Client: The target is Altered inheritance of mitochondria protein 19, from Fungi incertae sedis.

Target sequence: MTTENTTQAVLDKLACSPYPSWVVSAMCAFAMPLSLRRLPGVPSFIQTPSFAAIFGGAGYVTSCGDYENGAGIATAWSITYLVLNVNKALRSKRPIPILMLTTVAGNGFIYGQKYFREYFA

Starting minibinder: MDILDVVLVYDILLVFIIKDVAKKKKDDDDDDDFNKEAVAAALKFVLKVLKKILKKLKKKKGGDDDKGKIIEKMTEAHLKAVKEILKN

Folding the sequences together gives this model.
């Protein structure tokens, strides 16, 4: 009975925190030099600073106490990142692009479960 | 950390995203992984989310909150960018 509630409580706590969004933002900013080196599977140099700013902004919205809107922004742009980069990252077979993809997917899951619960509730 | 600085950064980065998506829509075969239909669906979802957020922010017009104004301007910039990408 408590096992699912424990997982849910952790997910809700993370979704009310800006830190997952800011981790993804930092990851994207860190990936900018890797994109300049043209590593396979890393998003283009155009995309990395754009997503860094977007997820930083989503974290800012969440930090202002607007958890629902911040979660919505983070979810929507996480899905966009995945759609744009999933095949490149998986085909690369390199750990860094796959880690980036996994981190963004986790971020989208954390905020998505909160956003869609609020949306359907 | 000024309001104008945040808006300028968002405008510049949204221009980069528009340019990157427009480049991929040319269908040059330089990226076979690119799925235009999936991208359009994702951007339509982004559009829905942003419209909902903007409606909520505008209904709170009684507040003089500077943070709320920044969030509203950021949301409007996102909405413009997504509309331009979907304009096809």
């Amino acid at each position: 009975m408590t096992t699912e509630n424990t997982t849910q409580a952790v997910l809700d706590k993370l979704a009310c925190s800006p830190y997952p969004s800011w981790v993804v933002s930092a990851m994207c900013a860190f990936a900018m030099p890797l994109s300049l080196r043209r590593l396979p599977g890393v998003p283009s140099f155009i995309q990395t600073p754009s997503f860094a700013a977007i997820f930083g902004g989503a974290g800012y919205v969440t930090s202002c106490g607007d958890y629902e809107n911040g979660a919505g922004i983070a979810t929507a742009w996480s899905i966009t990142y995945l759609v744009l980069n999933v095949n490149k990252a998986l085909r690369s077979k390199r750990p860094i692009p796959i880690l980036m993809l996994t981190t963004v997917a986790g971020n989208g899951f954390i905020y998505g479960q909160k956003y869609f619960r609020e949306y359907f509730a | 950390m000024d309001i104008l600085d945040v808006v300028l950064v968002y405008d510049i980065l949204l221009v980069f995203i528009i340019k990157d998506v427009a480049k991929k829509k040319k269908d040059d075969d330089d990226d076979d992984d690119f799925n235009k239909e999936a991208v359009a669906a994702a951007l339509k979802f982004v559009l829905k989310v942003l419209k909902k957020i903007l409606k909520k922010l505008k209904k709170k017009k009684g507040g003089d909150d500077d943070k709320g104004k920044i969030i509203e301007k950021m949301t409007e910039a996102h909405l413009k960018a997504v509309k331009e990408i979907l304009k096809n």

Consultant: All structures and binding outcomes here are computed predictions, with no laboratory measurement behind them.

Client: What does p.Val46Phe do to the binder?

Consultant: Predicted binding is far weaker. Val46, in helix 2, rests against the target's Ala76 and Trp77. The mutant cannot be placed reliably, perhaps because the ring needs too much room.

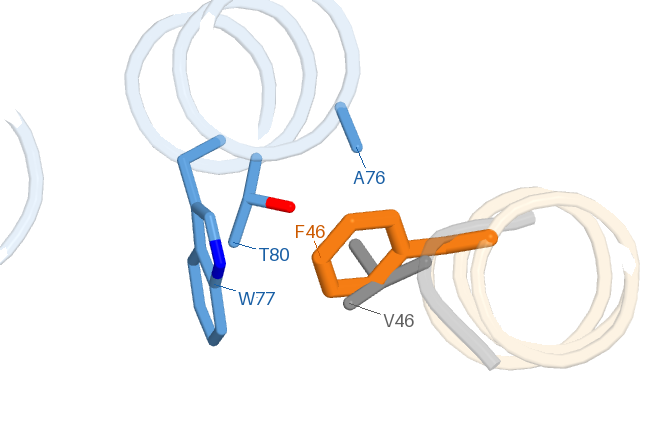
The p.Val46Phe mutant laid onto the earlier pose, with the old side chain gray, the new orange, and target Ala76, Trp77 and Thr80 blue. In every panel, a dashed line is a polar contact in that particular model; the text follows the consensus of the predictions, so the two can differ.

Client: And p.Val49Tyr + p.Ile53Tyr?

Consultant: This mutant ranks lower. In helix 2, Val49 meets target Gly72, Ala76 and Tyr115, while Ile53 meets target Asn69 and Ile73. With tyrosines, no dependable arrangement emerges. Crowding is plausible, from either swap.

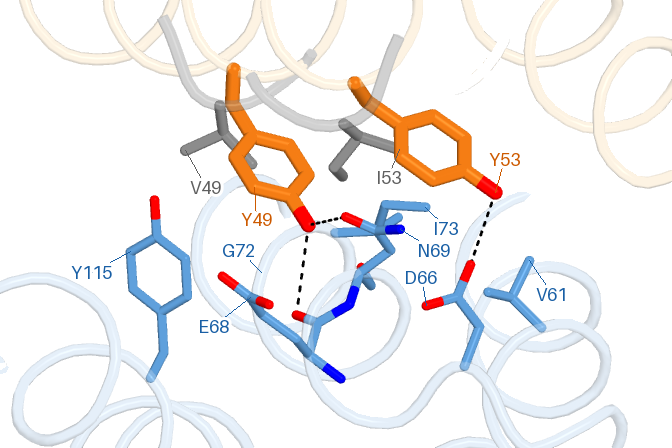
The p.Val49Tyr + p.Ile53Tyr swaps near target Asn69, Gly72, Ile73 and Tyr115.

Client: What about p.Tyr10His?

Consultant: Computed binding goes up, making this the baseline. In helix 1, Tyr10 covers target Ala53, Ile54 and Gly57 and hydrogen-bonds to Ile54's backbone. Histidine bonds to Ala53's backbone instead, and binder Leu43 gains contact with target Trp77. A smaller polar ring may let the helices settle better.

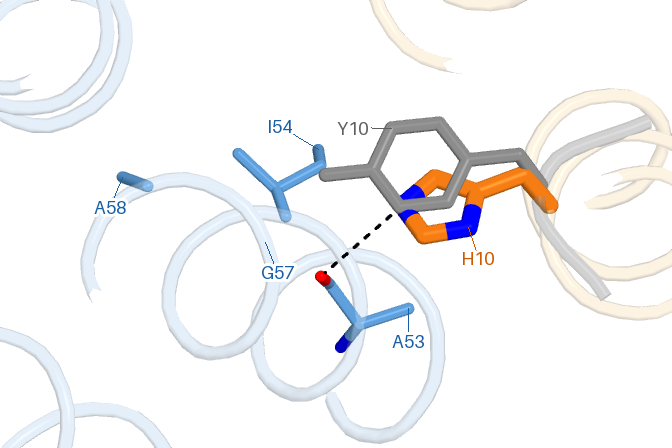
The p.Tyr10His swap beside target Ala53, Ile54 and Gly57.

Client: How does p.Phe45Pro fare?

Consultant: It is expected to be a much weaker binder. Phe45 lies against target Ala76, Ile79 and Phe116, whereas the mutant's placement is uncertain. Proline removes that hydrophobic ring and probably distorts helix 2.

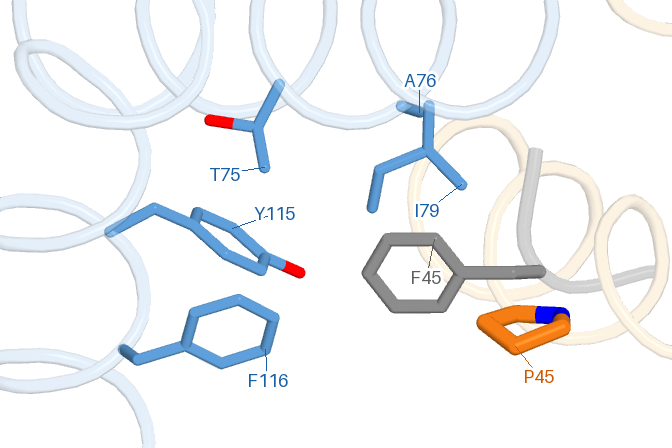
The p.Phe45Pro mutant laid onto the earlier pose, near target Ala76, Ile79 and Phe116.

Client: And p.Phe16Leu?

Consultant: Predicted binding is essentially unchanged, so the baseline stays. Phe16 in helix 1 leans on target Ile46, which leucine only grazes. That contact appears dispensable.

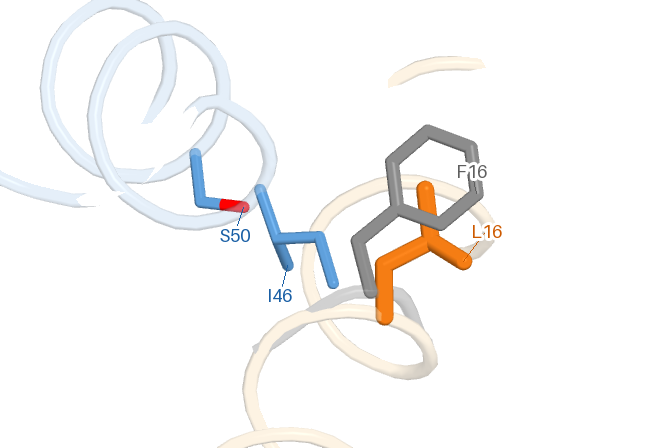
The p.Phe16Leu swap with target Ile46 and Ser50.

Client: What happens with p.Ile17Leu + p.Asp32Asn?

Consultant: The mutant ranks about level and is set aside. Position 17 in helix 1 stays hydrophobic, keeping target Ser50 and trading Phe51 for Trp77. In the binder's loop, Asp32 only skims target Asn87 and Arg91, so asparagine loses little by letting go.

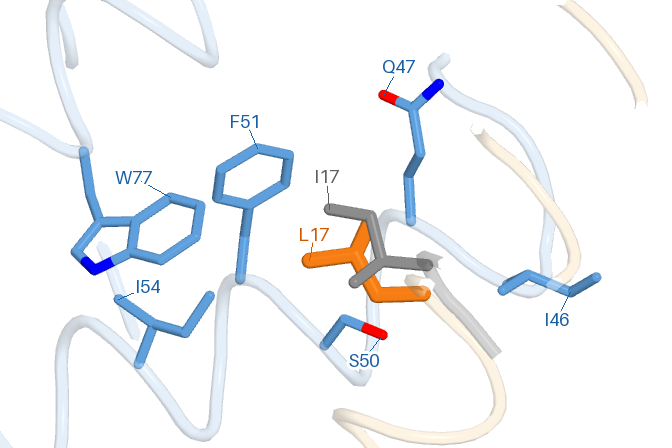
The p.Ile17Leu swap among target Ser50, Phe51 and Trp77.

Client: And p.Asp33Val + p.His78Asn?

Consultant: Computed binding goes down sharply. Valine forfeits the salt bridge from the binder's loop to target Arg91. In helix 3, His78 touches target Ile54 and hydrogen-bonds to Trp77, while asparagine hardly reaches Trp77. Either loss could be responsible.

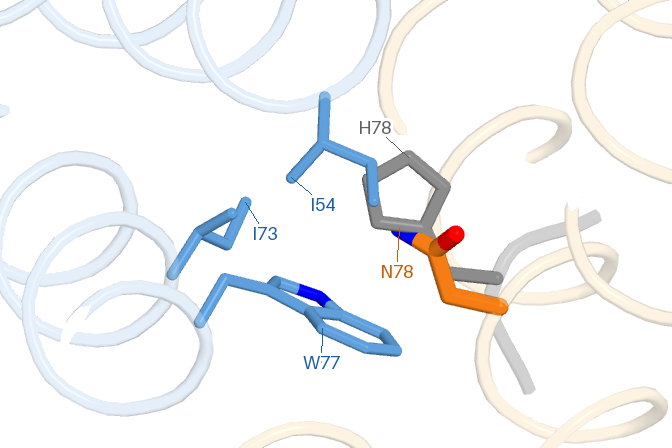
The p.His78Asn swap facing target Ile54, Ile73 and Trp77.

Client: What of p.Leu13Phe + p.Met74Ala?

Consultant: Predicted binding holds steady, and neither is kept. In helix 1, phenylalanine touches target Ser50, Ala53 and Ile54, where leucine touches Pro49 and Ala53 and bonds to Ser50 through its backbone. Alanine in helix 3 abandons target Gly57, which binder Val6 picks up. Gains may offset losses.

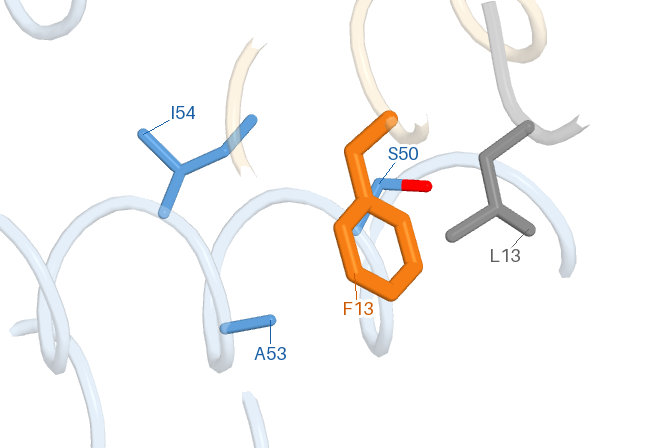
The p.Leu13Phe swap near target Ser50, Ala53 and Ile54, with the old binder laid onto the new pose.

Client: And p.Leu57Gln?

Consultant: It ranks much the same, leaving the baseline in place. Leu57 in helix 2 merely brushes target Asp66 and Asn69, and glutamine brushes only Asp66, suggesting a peripheral position.

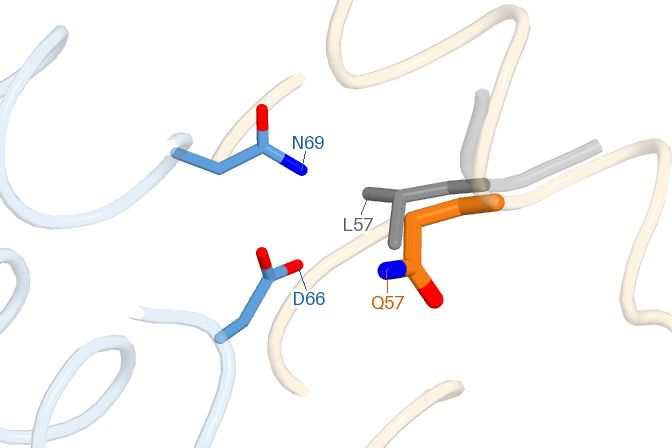
The p.Leu57Gln swap beside target Asp66 and Asn69.

Client: How about p.Ile53Thr?

Consultant: This swap is predicted to boost binding and joins the baseline. Threonine releases target Ile73 but stays against Asn69, a polar neighbor that may prefer a small polar partner. Elsewhere, binder Met1 gains a backbone hydrogen bond to target Tyr60, and binder Ile3 reaches target Val61 and Cys64.

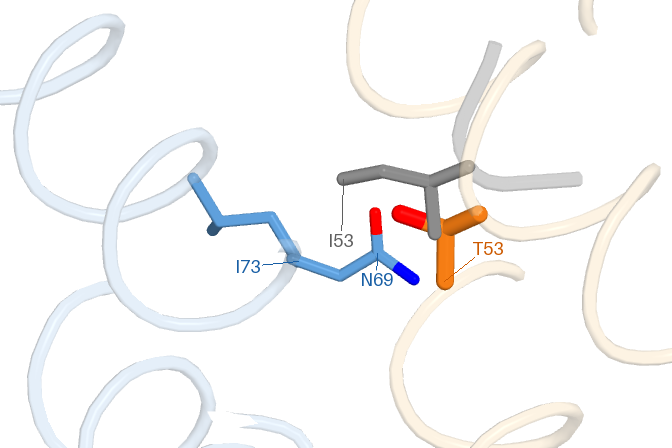
The p.Ile53Thr swap with target Asn69 and Ile73.

Client: And p.Asp20Glu + p.Leu43Phe?

Consultant: The mutant ranks far lower. Asp20 in helix 1 hydrogen-bonds to target Ser44 and Gln47; the longer glutamate keeps only the Ser44 bond. Phenylalanine in helix 2 touches target Thr80 as well as Trp77. The binder shifts and loses those Met1 and Ile3 contacts, possibly from added bulk at either site.

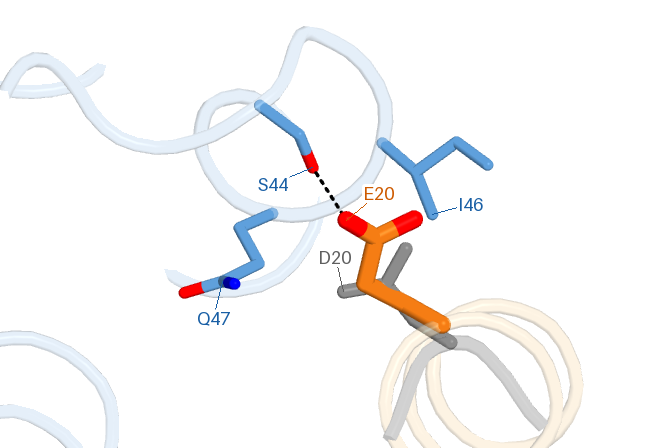
The p.Asp20Glu swap near target Ser44, Ile46 and Gln47.

Client: What does p.Phe16Leu + p.Lys56Asp give?

Consultant: Predicted binding is stronger, and both enter the baseline. Position 16 grazes target Ile46 and Ser50 either way. In helix 2, position 56 exchanges a salt bridge with target Asp66 for a hydrogen bond to target Asn69, which binder Lys52 now bonds to as well. Since p.Phe16Leu alone is neutral on an earlier baseline, aspartate is the likelier cause.

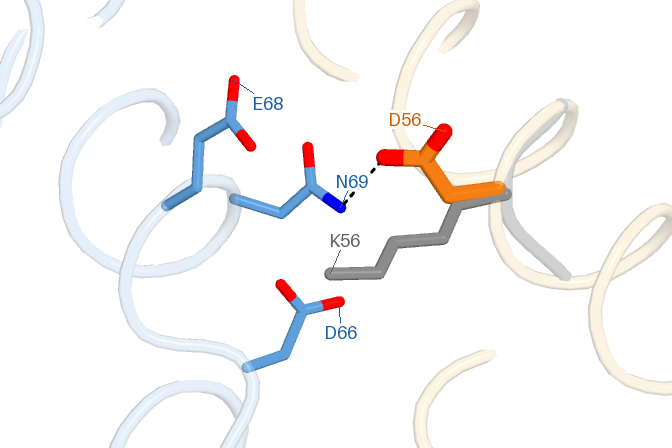
The p.Lys56Asp swap beside target Asp66, Glu68 and Asn69.

Client: And p.Ala38Pro?

Consultant: It is predicted to diminish binding greatly. Both residues touch target Val83, but the binder moves, losing contacts at Met1 and Ile3. Proline lacks a backbone hydrogen-bond donor and may disturb helix 2.

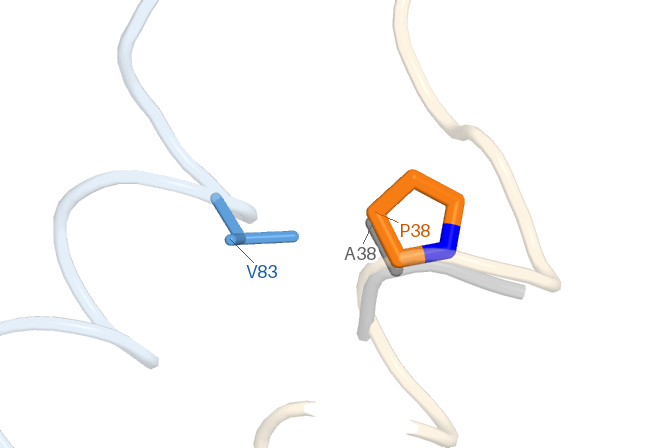
The p.Ala38Pro swap against target Val83.

Client: What about p.Phe34Asp?

Consultant: Computed binding goes down steeply. The loop's Phe34 lightly touches target Val83, Leu84 and Asn87; aspartate makes no lasting contact, and binder Met1 and Ile3 lose contacts too. A charge may suit this largely hydrophobic patch poorly, though such light contacts hardly explain the drop.

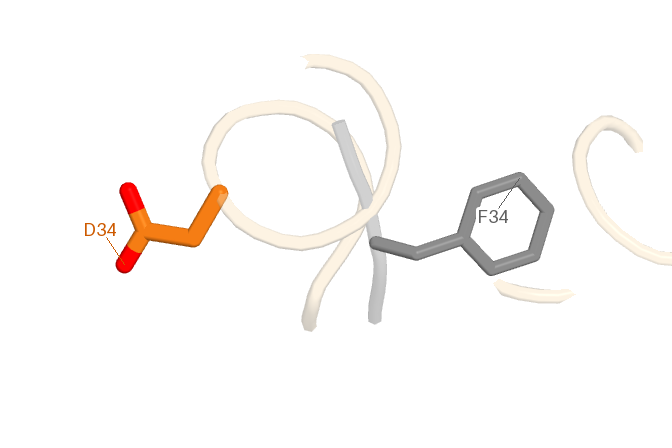
The p.Phe34Asp swap, with the old binder laid onto the new pose and no target residue near enough to draw.

Client: And p.Lys48His?

Consultant: This is expected to be a weaker binder. On this baseline, neither side chain at this helix 2 position consistently touches the target, so the contacts offer no explanation.

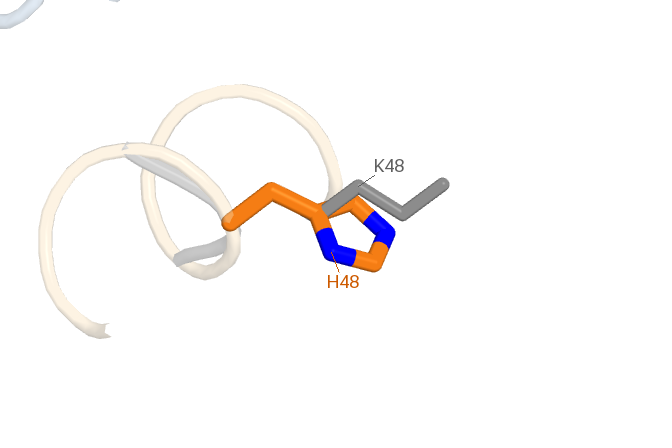
The p.Lys48His swap, with no target residue close enough to show.

Client: How does p.Asn35Met + p.Lys52Arg do?

Consultant: Predicted binding is much weaker. Methionine in the loop sits more fully on target Val83 than asparagine does. Arginine turns to target Tyr115 and Tyr119, giving up lysine's salt bridge to Glu68 and hydrogen bond to Asn69. Binder Asp33 also loses its bond to target Asn87. Those polar losses may matter, but neither swap is isolated.

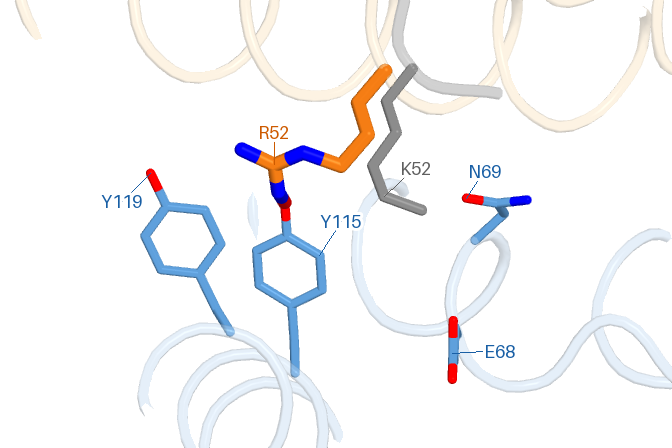
The p.Lys52Arg swap among target Glu68, Asn69, Tyr115 and Tyr119.

Client: And p.Met1Pro?

Consultant: It ranks far lower. Met1's backbone hydrogen-bonds to target Tyr60, while proline finds no stable contact. The binder shifts, and its Ile3 and Val6 lose contacts, perhaps because proline's ring constrains the chain's tip.

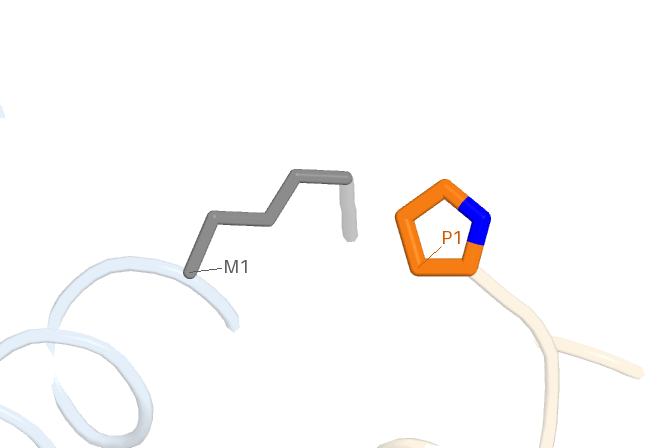
The p.Met1Pro swap, with the old binder laid onto the new pose and no target residue within drawing range.

Client: Which design comes out best?

Consultant: The one carrying p.Tyr10His + p.Phe16Leu + p.Ile53Thr + p.Lys56Asp. It ranks far higher than the start, with a confidently predicted interface.

Its sequence: MDILDVVLVHDILLVLIIKDVAKKKKDDDDDDDFNKEAVAAALKFVLKVLKKTLKDLKKKKGGDDDKGKIIEKMTEAHLKAVKEILKN

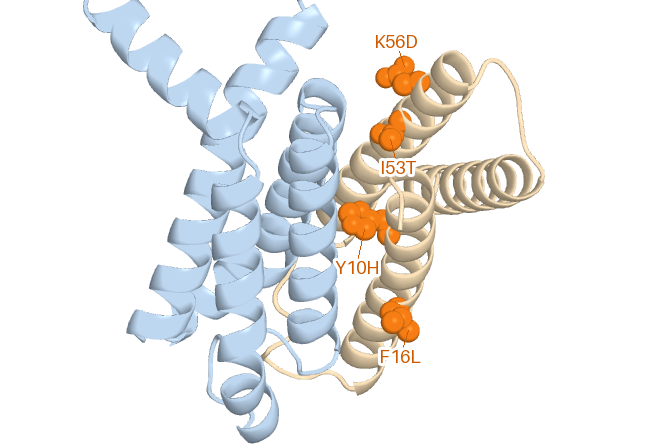
The whole final complex, with the target pale blue, the binder pale orange and side chains that differ from the start as orange spheres.

Client: So what does this target want from a binder?

Consultant: The predictions favor a hydrophobic center with modestly sized side chains. Binder Leu13, Leu14, Ile17, Leu43 and Val46 cover the patch around target Ile54 and Trp77, binder Val49 fits against target Gly72, and binder Phe45 supplies a ring for target Ile79 and Phe116. At binder position 10, histidine is preferred to tyrosine, ultimately hydrogen-bonding to target Trp77 and the backbone of Ile54.

Around that center, they favor polar partners: binder Lys52, Thr53 and Asp56 around target Asn69, binder Asp20 for target Ser44 and Gln47, and binder Asp33 for target Arg91. They also favor keeping the binder's Met1, Ile3 and Val6 seated around target Tyr60 and Val61.

They disfavor proline at binder positions 1, 38 and 45, phenylalanine at 46, paired tyrosines at 49 and 53, aspartate at 34 and histidine at 48.